The target was a ubiquitin-like domain-containing protein from Erythranthe guttata: MAAAGAQRVKEEKSEIIILNIQYNETGGQKYSFSTFTDVPLKEIFRKFCNNQDLIYGSIRFMIDGDRIRETQTPRDLKLEDGDLIDAFNDQIGGGCW

The starting binder was an antibody Fv with these heavy and light variable domains: VH: QVQLVQSGAEVKKPGSSVKVSCKVSGGSFDDYAINWVRQAPGQGLEWMGRIISGLGTANYAQKFQGRVTITADESTSTAYMELSSLRSEDTAVYYCARISFYKDEEIWGQGTMVTVSS VL: DIQMTQSPSSLSASVGDRVTITCQASQDIRIFLNWYQHKPGKAPNLLISDLLNRQTGVPSRFSGSGSGTHFTFTISSLQPEDIATYYCQHLKSVDNYTFGQGTKLEIK

A model of the two together, with the target as the first chain:
Amino acid sequence: MAAAGAQRVKEEKSEIIILNIQYNETGGQKYSFSTFTDVPLKEIFRKFCNNQDLIYGSIRFMIDGDRIRETQTPRDLKLEDGDLIDAFNDQIGGGCW
Amino acid sequence: QVQLVQSGAEVKKPGSSVKVSCKVSGGSFDDYAINWVRQAPGQGLEWMGRIISGLGTANYAQKFQGRVTITADESTSTAYMELSSLRSEDTAVYYCARISFYKDEEIWGQGTMVTVSS
Amino acid sequence: DIQMTQSPSSLSASVGDRVTITCQASQDIRIFLNWYQHKPGKAPNLLISDLLNRQTGVPSRFSGSGSGTHFTFTISSLQPEDIATYYCQHLKSVDNYTFGQGTKLEIK
């Protein structure tokens, strides 16, 4: 048995995946972004907002009904290649009824 | 107007280390990756590793694992690549490159010649 | 590790010719492939990212195609300024980014 107890558990390797952002304001059009599994999702969210001429803080990003925090990574959320993220205008306060 | 300015050429003896700097001017350090690539005389391009700005986490090519350390100083917008236990085959031009995540833009430093010999 | 096999190693062509360079990956890398141009005395220059994305300022005569394990880079009409060494690079896993060995392109 090699000296397995002498080495720390290795971290998961960073991989590149494609995620899709679906934006209600454009009729649900999807926009694809490549990202790394260990990089905060804010990177592609900033790219999305820049491409759409939007203010970064004005958009809420959601997956499966849960709001994504900008510091979370694809690894934290267990996202897989091809997964869909929903984008909504945040400043409208939608859900107040 | 983003520029990457690398430190000057170095001559090193075998067994020593070299630390090459790569200063990013005219942009936020938080929005990109810094990659390190080298080319030995008469050879192809060789990827060494990268660091994501703002995170401090680095990834290395397995060939260089254990000999290369890539770091960043956010206060000075400068990335560093240190290669230890130098050999003559480490003689190469070393490049840094910035890859913007939210702009489709890749900008290279001017290269740093590192010569390892007696 | 993902191996990148680039061919040919060198190529000589005339101005106006269509030039084709191929890369083959040892594993499926989907679209995660870049093409670089490297001229002597200059830093490498990214031409095409993620298979099809031509970078700003890159002439339309440069294009990429393929998927999975087989990729093609094309110059539709060779110009004198295209003398360079061209490289593919896979980006499937950041720990194992690997360049192909390069294709040296010369004008007859």
């Amino acid at each position: 048995m090699a000296a397995a107890g002498a080495q720390r558990v290795k971290e998961e390797k960073s991989e590149i995946i494609i995620l899709n952002i679906q934006y209600n304001e454009t009729g649900g059009q999807k926009y694809s972004f490549s990202t790394f599994t260990d990089v905060p999702l804010k990177e592609i969210f900033r790219k999305f907002c820049n491409n759409q001429d939007l203010i970064y803080g004005s958009i809420r990003f959601m997956i499966d009904g849960d709001r994504i925090r900008e510091t979370q990574t694809p690894r934290d959320l267990k996202l897989e290649d091809g997964d869909l993220i929903d984008a909504f205008n945040d400043q409208i306060g939608g859900g107040c009824w | 107007q983003v520029q990457l300015v690398q430190s000057g050429a170095e001559v090193k003896k075998p067994g020593s280390s070299v630390k090459v700097s790569c200063k990013v001017s005219g942009g936020s350090f938080d929005d990109y990756a810094i990659n390190w690539v080298r080319q030995a005389p008469g050879q192809g391009l060789e990827w060494m590793g990268r660091i994501i700005s703002g995170l401090g986490t680095a990834n290395y090519a397995q060939k260089f694992q254990g000999r290369v350390t890539i770091t960043a100083d956010e206060s000075t917008s400068t990335a560093y690549m240190e290669l230890s236990s130098l050999r003559s085959e480490d003689t190469a031009v070393y490049y840094c490159a910035r890859i913007s995540f939210y702009k489709d833009e890749e900008i290279w430093g001017q290269g740093t010649m590192v010569t390892v010999s007696s | 590790d993902i191996q990148m096999t680039q061919s040919p190693s060198s190529l000589s062509a005339s101005v106006g010719d269509r030039v084709t360079i191929t890369c083959q990956a040892s594993q499926d890398i989907r679209i995660f492939l870049n093409w670089y141009q490297h001229k002597p005395g200059k830093a490498p220059n990214l031409l095409i990212s993620d298979l099809l994305n031509r970078q700003t300022g890159v002439p339309s005569r440069f294009s990429g195609s393929g998927s999975g394990t087989h990729f093609t880079f094309t110059i539709s009409s060779l110009q004198p300024e295209d003398i360079a060494t061209y490289y593919c690079q896979h980006l499937k896993s950041v720990d194992n980014y690997t360049f192909g060995q390069g294709t040296k392109l010369e004008i007859k």

The target site comprised a helical face (Lys42, Glu43, Arg46, Lys47, Asn50), strand residues (Ile16 to Ile18, Ser34, Phe36) and loop residues (Lys13 to Glu15, Asp38 to Pro40, Asp81). Numbering runs sequentially along each chain; antibody residues are marked heavy or light, and all others are the target's. Every structure and outcome here was computed, and none was checked by experiment. Each mutant was built on and compared with the baseline, the best design up to that point.

The first mutant carried tyrosine in place of light Arg30, threonine in place of light Asp50 and leucine in place of light Val94. The arginine had formed a salt bridge with Asp81, the aspartate had hydrogen-bonded to Ser34, and the valine had rested against Ser14 and Phe36. Predicted binding was reduced. No reliable pose emerged, so lost polar pairing was only a possible cause.

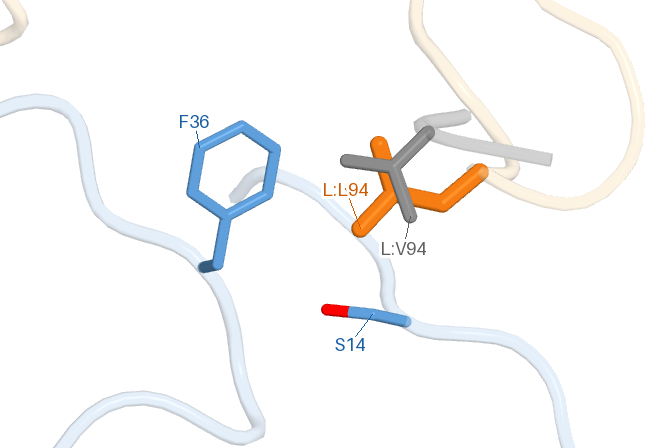
Leucine in place of light Val94 near Ser14 and Phe36, with the old side chain gray, the new one orange and target residues blue. Each close-up shows one of several predicted models, with close polar atoms joined by dashes; the text follows the consensus of the predictions, so the two can differ.

Next came leucine in place of heavy Ile34, phenylalanine in place of heavy Tyr102 and proline in place of light Val94. The isoleucine had no lasting target contact, the CDR-H3 tyrosine lay along Arg46, Lys47 and Asn50, and the valine met Ser14 and Phe36. This mutant ranked worse. Its placement was too uncertain to reveal why.

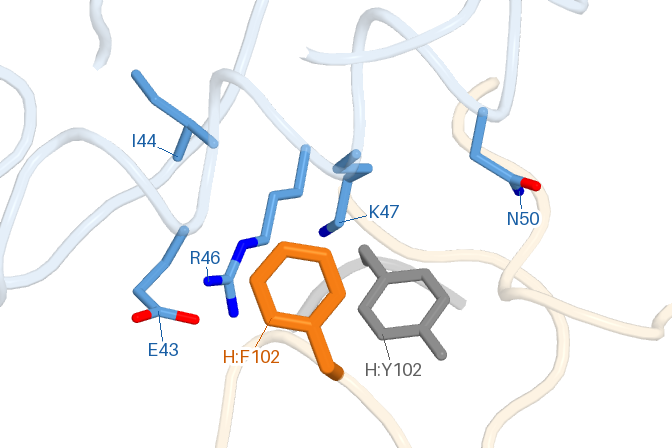
Phenylalanine in place of heavy Tyr102, with Glu43, Arg46, Lys47 and Asn50.

Another mutant combined serine in place of heavy Phe29, threonine in place of heavy Asp31 and methionine in place of heavy Leu55. The phenylalanine made no regular target contact, and the leucine leaned on Pro40. The CDR-H1 aspartate paired with Arg46 but sat near the like-charged Glu43.

The modelled interface improved, and this became the baseline. Heavy Thr31 packed against Glu43 and hydrogen-bonded to it, including through backbone, while heavy Asp30 took over the Arg46 salt bridge. Heavy Met55 only grazed Asp38 and Pro40, and heavy Ser29 stayed clear of the target. Trading repulsion for hydrogen bonds plausibly helped, though no replacement was tested alone.

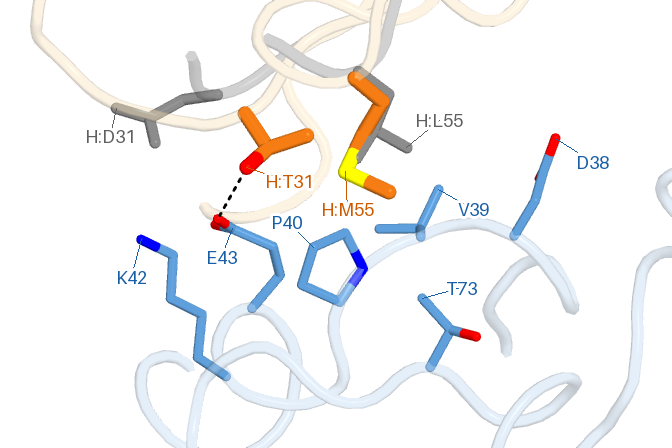
Threonine in place of heavy Asp31 and methionine in place of heavy Leu55 near Asp38, Pro40 and Glu43, with the old binder laid onto the new pose.

Alanine in place of heavy Phe101 was then tried with arginine in place of heavy Tyr102 and leucine in place of light Phe32. The first ring had packed against Phe36, Val39 and Glu43, with a backbone hydrogen bond to Lys47; the second against Arg46, Lys47 and Asn50; the third against Ile16 and Ile18. The mutant scored far below the baseline and had no dependable pose. Removing three rings probably cost packing, and the arginine may have been repelled by the basic helix residues.

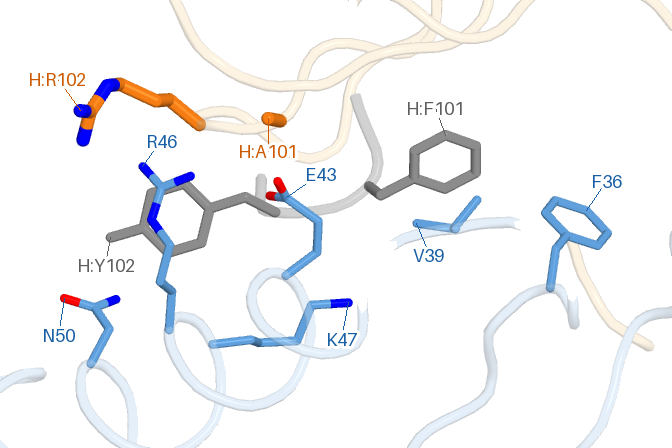
Arginine in place of heavy Tyr102 and alanine in place of heavy Phe101 near Phe36, Glu43, Arg46 and Lys47, with the mutant laid onto the baseline's pose.

The following mutant had valine in place of heavy Thr31, alanine in place of light Phe32 and serine in place of light Val94. These had touched Glu43, the Ile16 and Ile18 pair, and Ser14, respectively. It ranked worse, with no trustworthy pose. Valine lacks threonine's hydroxyl and alanine covers little hydrophobic surface, so either could have contributed.

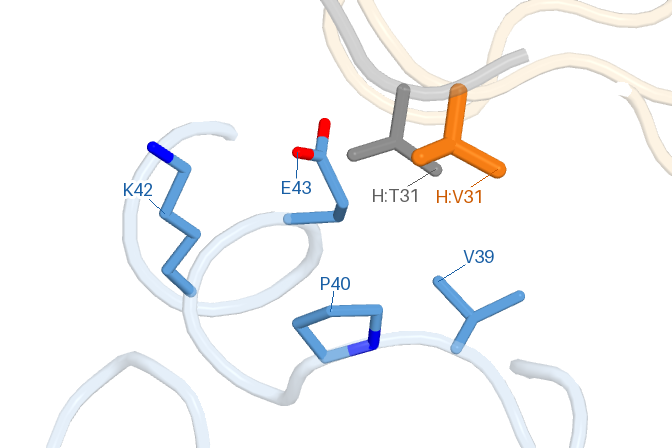
Valine in place of heavy Thr31, with Val39, Pro40, Lys42 and Glu43.

Isoleucine in place of heavy Phe101 was tested alone, at the ring lying against Phe36, Val39 and Glu43. Predicted binding was sharply reduced, and the complex could not be modelled with confidence. Hydrophobicity alone was evidently insufficient; the position probably needed a broad, flat ring.

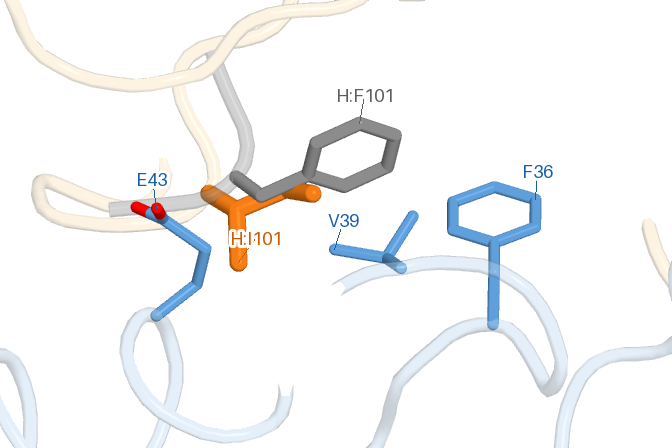
Isoleucine in place of heavy Phe101, with Phe36, Val39 and Glu43.

Glutamine in place of light Tyr97 altered another ring that packed against Phe36, this one in CDR-L3. The mutant scored above the baseline and replaced it. The glutamine hardly reached Phe36. Light Lys92 regained a backbone hydrogen bond with Ile16 seen in the starting design, while heavy Arg50 lost its hydrogen bond to Ser14. The slimmer side chain may have let the loop settle against the strand.

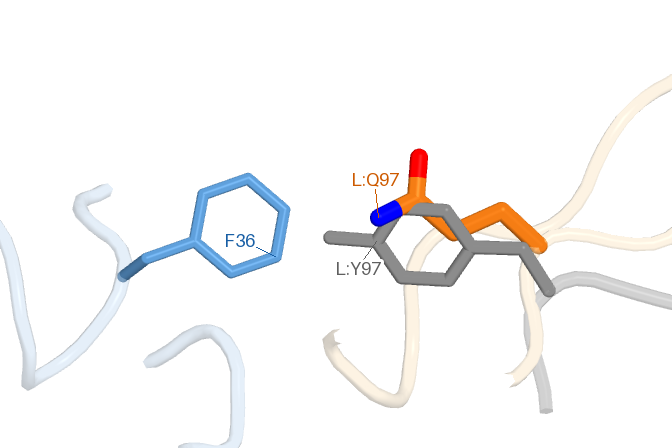
Glutamine in place of light Tyr97, beside Phe36.

The next set was proline in place of heavy Thr31, proline in place of light Asp50 and arginine in place of light Leu91. The first two positions had hydrogen-bonded to Glu43 and Ser34, and the leucine had brushed Ile16 and Phe36. The modelled interface deteriorated severely, leaving no credible pose. Proline has no amide hydrogen or polar side chain for such bonds, and arginine may have suited the hydrophobic patch poorly.

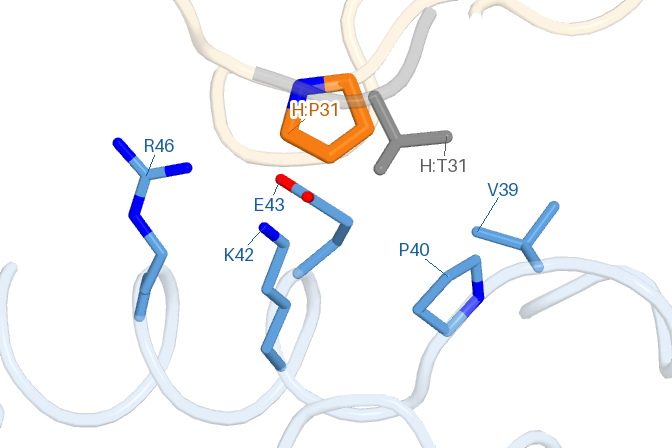
Proline in place of heavy Thr31 near Pro40, Glu43 and Arg46, with the mutant laid onto the baseline's pose.

Asparagine in place of heavy Thr31 came with tyrosine in place of light Val94 and leucine in place of light Gln97. The threonine had bonded to Glu43, the valine had packed against Ser14 and Phe36 with a backbone bond to Ser14, and the glutamine had skimmed Phe36. Predicted binding was reduced. The asparagine touched Pro40 and Glu43 without hydrogen bonds, the tyrosine kept only the packing, and the leucine made no lasting contact. The bond from light Lys92 to Ile16 also vanished. These losses probably outweighed heavy Arg50's restored bond to Ser14.

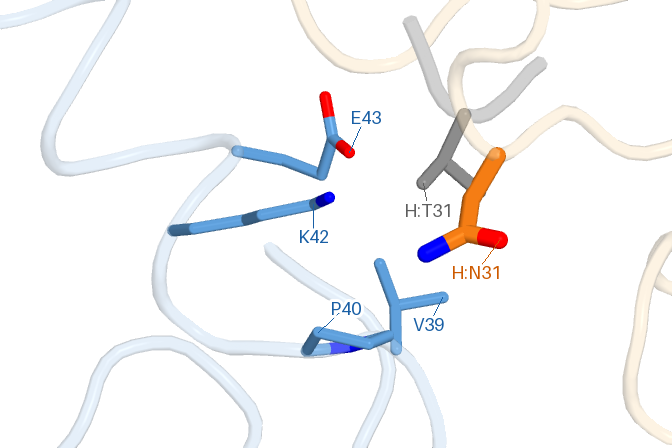
Asparagine in place of heavy Thr31, with Val39, Pro40, Lys42 and Glu43.

A further mutant held histidine in place of heavy Tyr102, glutamate in place of light Asp50 and aspartate in place of light Val94. The tyrosine had spanned Arg46, Lys47 and Asn50, the aspartate had bonded to Ser34, and the valine had met Ser14 and Phe36. It scored below the baseline. The histidine hydrogen-bonded to Glu43 and Arg46 but missed Asn50, and the glutamate still reached Ser34. Light Asp94 touched Lys13 and Ser14 but left Phe36. Backbone bonds to Ser14, Ile16 and Lys47 disappeared, perhaps costing more than the histidine added.

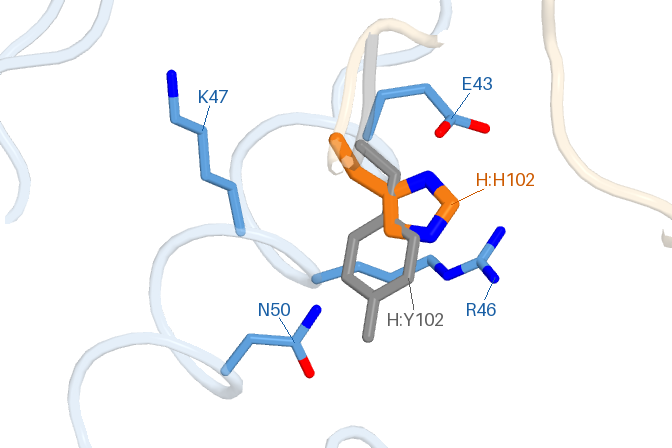
Histidine in place of heavy Tyr102, with Glu43, Arg46, Lys47 and Asn50.

Leucine in place of heavy Ile52 changed a CDR-H2 residue that was resting on Asp38. The mutant ranked better and was carried forward. The leucine reached both Asp38 and Val39, suggesting that branching farther from the backbone fitted this loop more closely. The gain came even though light Lys92 lost its bond to Ile16 and light Asp95 neared the like-charged Glu15.

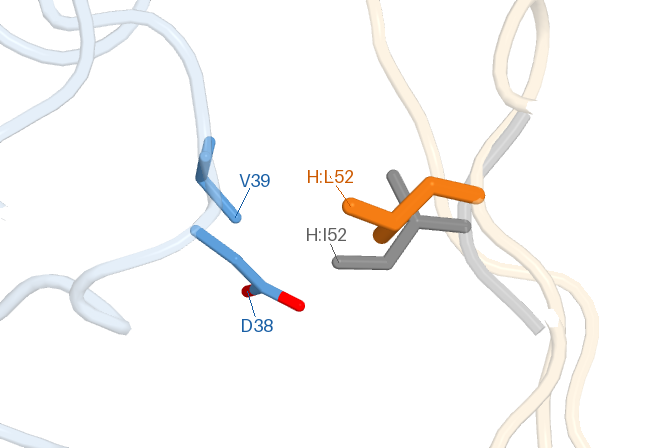
Leucine in place of heavy Ile52, with Asp38 and Val39.

Threonine in place of heavy Ser28, phenylalanine in place of heavy Ile99 and threonine in place of light Ser93 followed. Only the light serine had a consistent target contact, a hydrogen bond to Glu12. Predicted binding improved, and all three entered the baseline. Light Thr93 packed against Lys13 and Glu15, while the two heavy replacements still made no steady contact. Light Lys92 and light Val94 recovered their backbone bonds with Ile16 and Ser14, the valine leaving Glu15, and heavy Tyr102 regained Asn50. Better seating of the loops was a plausible cause, but the credit could not be divided.

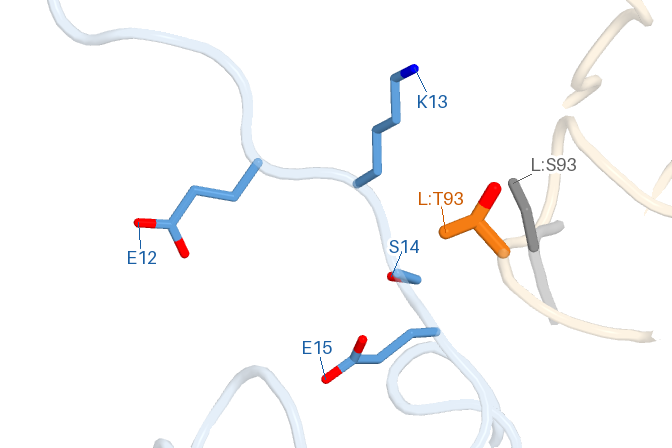
Threonine in place of light Ser93, with Glu12, Lys13, Ser14 and Glu15.

Then came histidine in place of heavy Phe101, phenylalanine in place of heavy Tyr102 and serine in place of light Leu91. The two rings had stretched from Phe36 and Val39 along the helix, and the leucine had just reached Ile16 and Phe36. The modelled interface deteriorated. Heavy Phe102 and light Ser91 kept their predecessors' contacts, but the histidine lost Phe36, and light Phe32 shifted from Ile17 to Ser34. The smaller, more polar ring at heavy 101 may have covered too little surface.

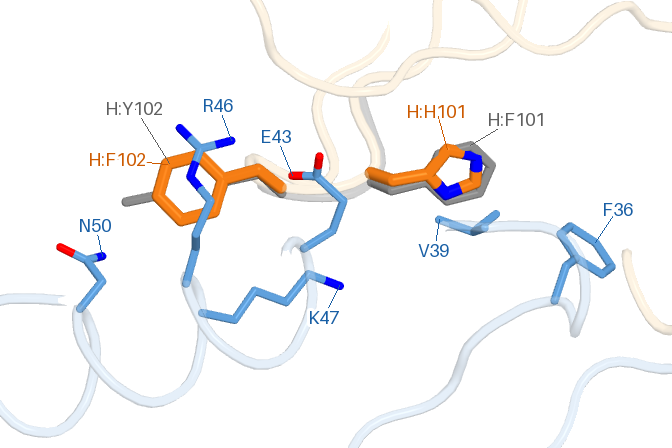
Histidine in place of heavy Phe101 and phenylalanine in place of heavy Tyr102, near Phe36, Val39, Arg46 and Lys47.

Glutamine in place of heavy Arg50 was combined with tryptophan in place of heavy Asp104 and tyrosine in place of light Val94. The first two had formed salt bridges with Asp38 and Lys47, and the valine had contacted Ser14 and Phe36. This mutant ranked worse. The glutamine made no stable contact, the tryptophan lay against Ile16 and Ser34 to Phe36, and the tyrosine retained Phe36 and the Ser14 backbone bond. The added packing apparently could not repay two lost salt bridges.

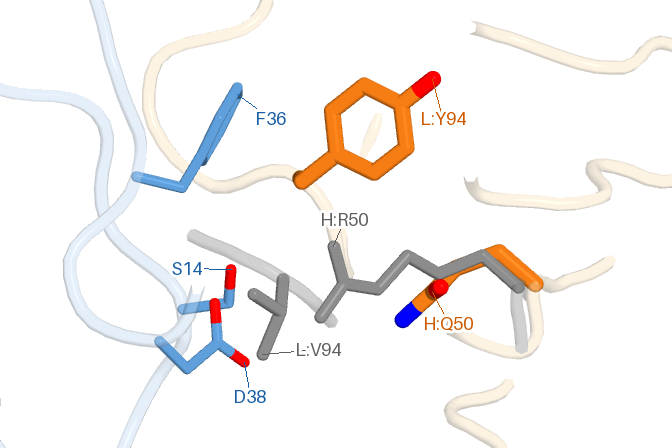
Tyrosine in place of light Val94 and glutamine in place of heavy Arg50, with Ser14, Phe36 and Asp38.

Glutamate in place of heavy Arg50, on its own, reversed the charge facing Asp38. Predicted binding fell steeply. The glutamate merely grazed Phe36, and the light chain lost both backbone bonds to Ser14 and Ile16. The missing salt bridge, compounded by an acid near Asp38, was the likely cause.

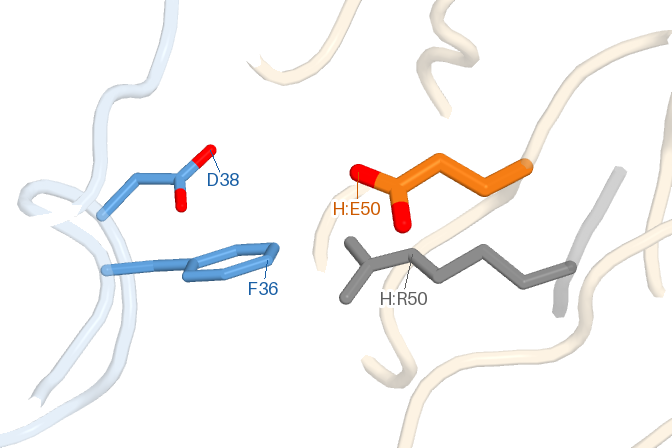
Glutamate in place of heavy Arg50, with Phe36 and Asp38.

Valine in place of heavy Thr31 returned, now with serine in place of light Thr93 and arginine in place of light Gln97. The old residues had bonded to Glu43, packed against Lys13 and Glu15, and brushed Phe36, respectively. The mutant scored below the baseline. The valine packed against Pro40 and Glu43 without hydrogen bonds, the serine only skimmed Ser14, and the arginine leaned on Phe36. The result again fitted a role for the heavy Thr31 hydroxyl, without isolating it.

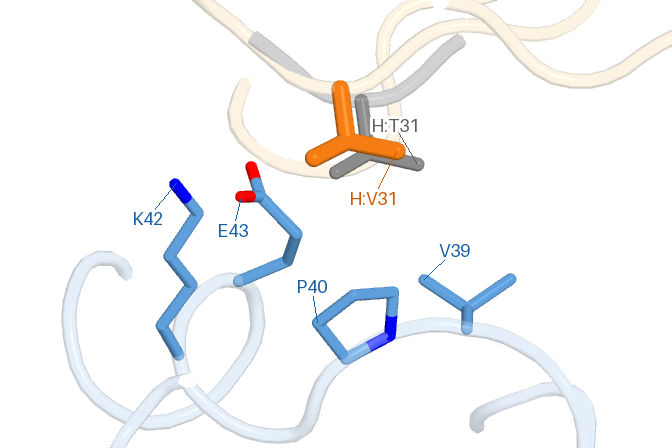
Valine in place of heavy Thr31, beside Val39, Pro40, Lys42 and Glu43.

Leucine in place of heavy Tyr102 was joined by valine in place of light Leu33 and proline in place of light Val94. The tyrosine had covered Arg46, Lys47 and Asn50, the leucine had no regular target contact, and the valine had its packing and backbone bond at Ser14, alongside Phe36. Predicted binding was reduced. Heavy Leu102 fell short of Asn50, light Val33 stayed off the target, and the proline kept the packing but not the bond. Light Phe32 also lost Ile17. Several small losses may have added up.

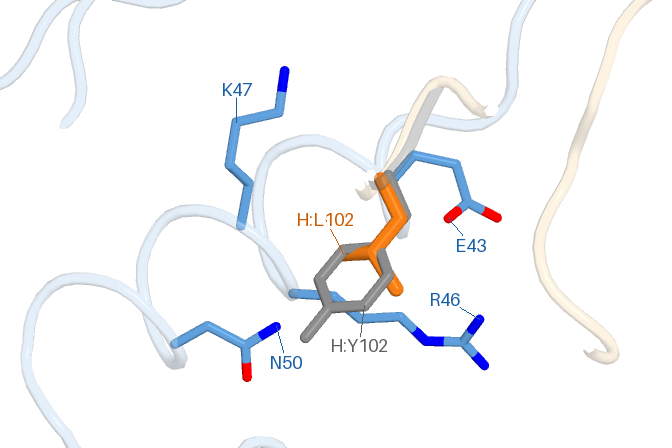
Leucine in place of heavy Tyr102, with Glu43, Arg46, Lys47 and Asn50.

Tryptophan in place of heavy Asp30 changed a residue that paired with Arg46 while lying near the like-charged Glu43. The modelled interface deteriorated. The tryptophan spread over Lys42, Glu43, Arg46 and Tyr56, but the salt bridge was gone and heavy Phe101 lost Phe36. Charge pairing seemed to matter more here than bulk.

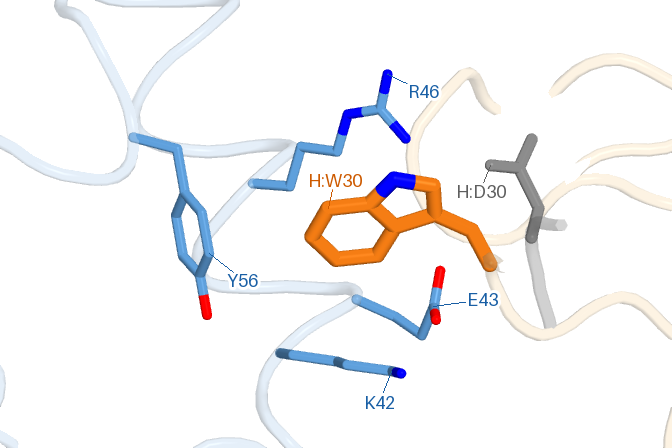
Tryptophan in place of heavy Asp30, with Lys42, Glu43, Arg46 and Tyr56.

The best design carried heavy Thr28, Ser29, Thr31, Leu52, Met55 and Phe99, together with light Thr93 and Gln97. It ranked far better than the start, and its interface was predicted with confidence.

Its sequence was: VH: QVQLVQSGAEVKKPGSSVKVSCKVSGGTSDTYAINWVRQAPGQGLEWMGRILSGMGTANYAQKFQGRVTITADESTSTAYMELSSLRSEDTAVYYCARFSFYKDEEIWGQGTMVTVSS VL: DIQMTQSPSSLSASVGDRVTITCQASQDIRIFLNWYQHKPGKAPNLLISDLLNRQTGVPSRFSGSGSGTHFTFTISSLQPEDIATYYCQHLKTVDNQTFGQGTKLEIK

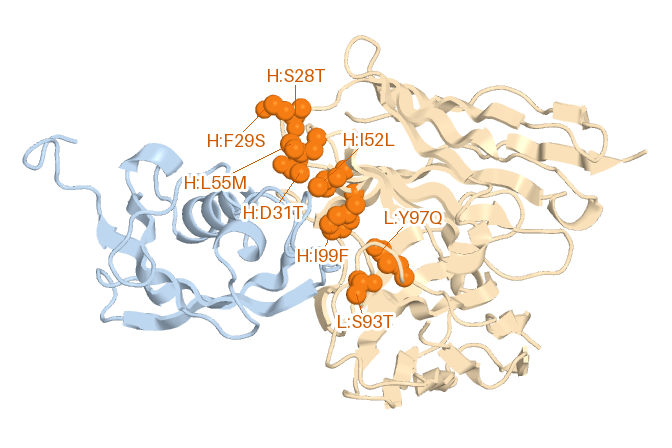
The whole final complex, with the target pale blue, the binder pale orange and side chains that differ from the start as orange spheres.

For this target, the predictions favored a hydrophobic center ringed by matched charges. Single replacements gave the clearest evidence: phenylalanine at heavy 101 against Phe36, Val39 and Glu43, arginine at heavy 50 opposite Asp38, aspartate at heavy 30 opposite Arg46, leucine at heavy 52 against Asp38 and Val39, and glutamine over tyrosine at light 97.

Combined replacements gave weaker support to threonine at heavy 31 for hydrogen bonding to Glu43, tyrosine at heavy 102 along the helix, and phenylalanine at light 32 over Ile16 to Ile18. The same held for heavy Asp104, light Arg30 and light Asp50, paired with Lys47, Asp81 and Ser34, and for light Thr93 and light Val94 along Lys13 to Glu15. The models argued against shrinking the central rings, placing an acid opposite Asp38, trading salt bridges for bulk, or using proline where hydrogen bonds held the loops to the target.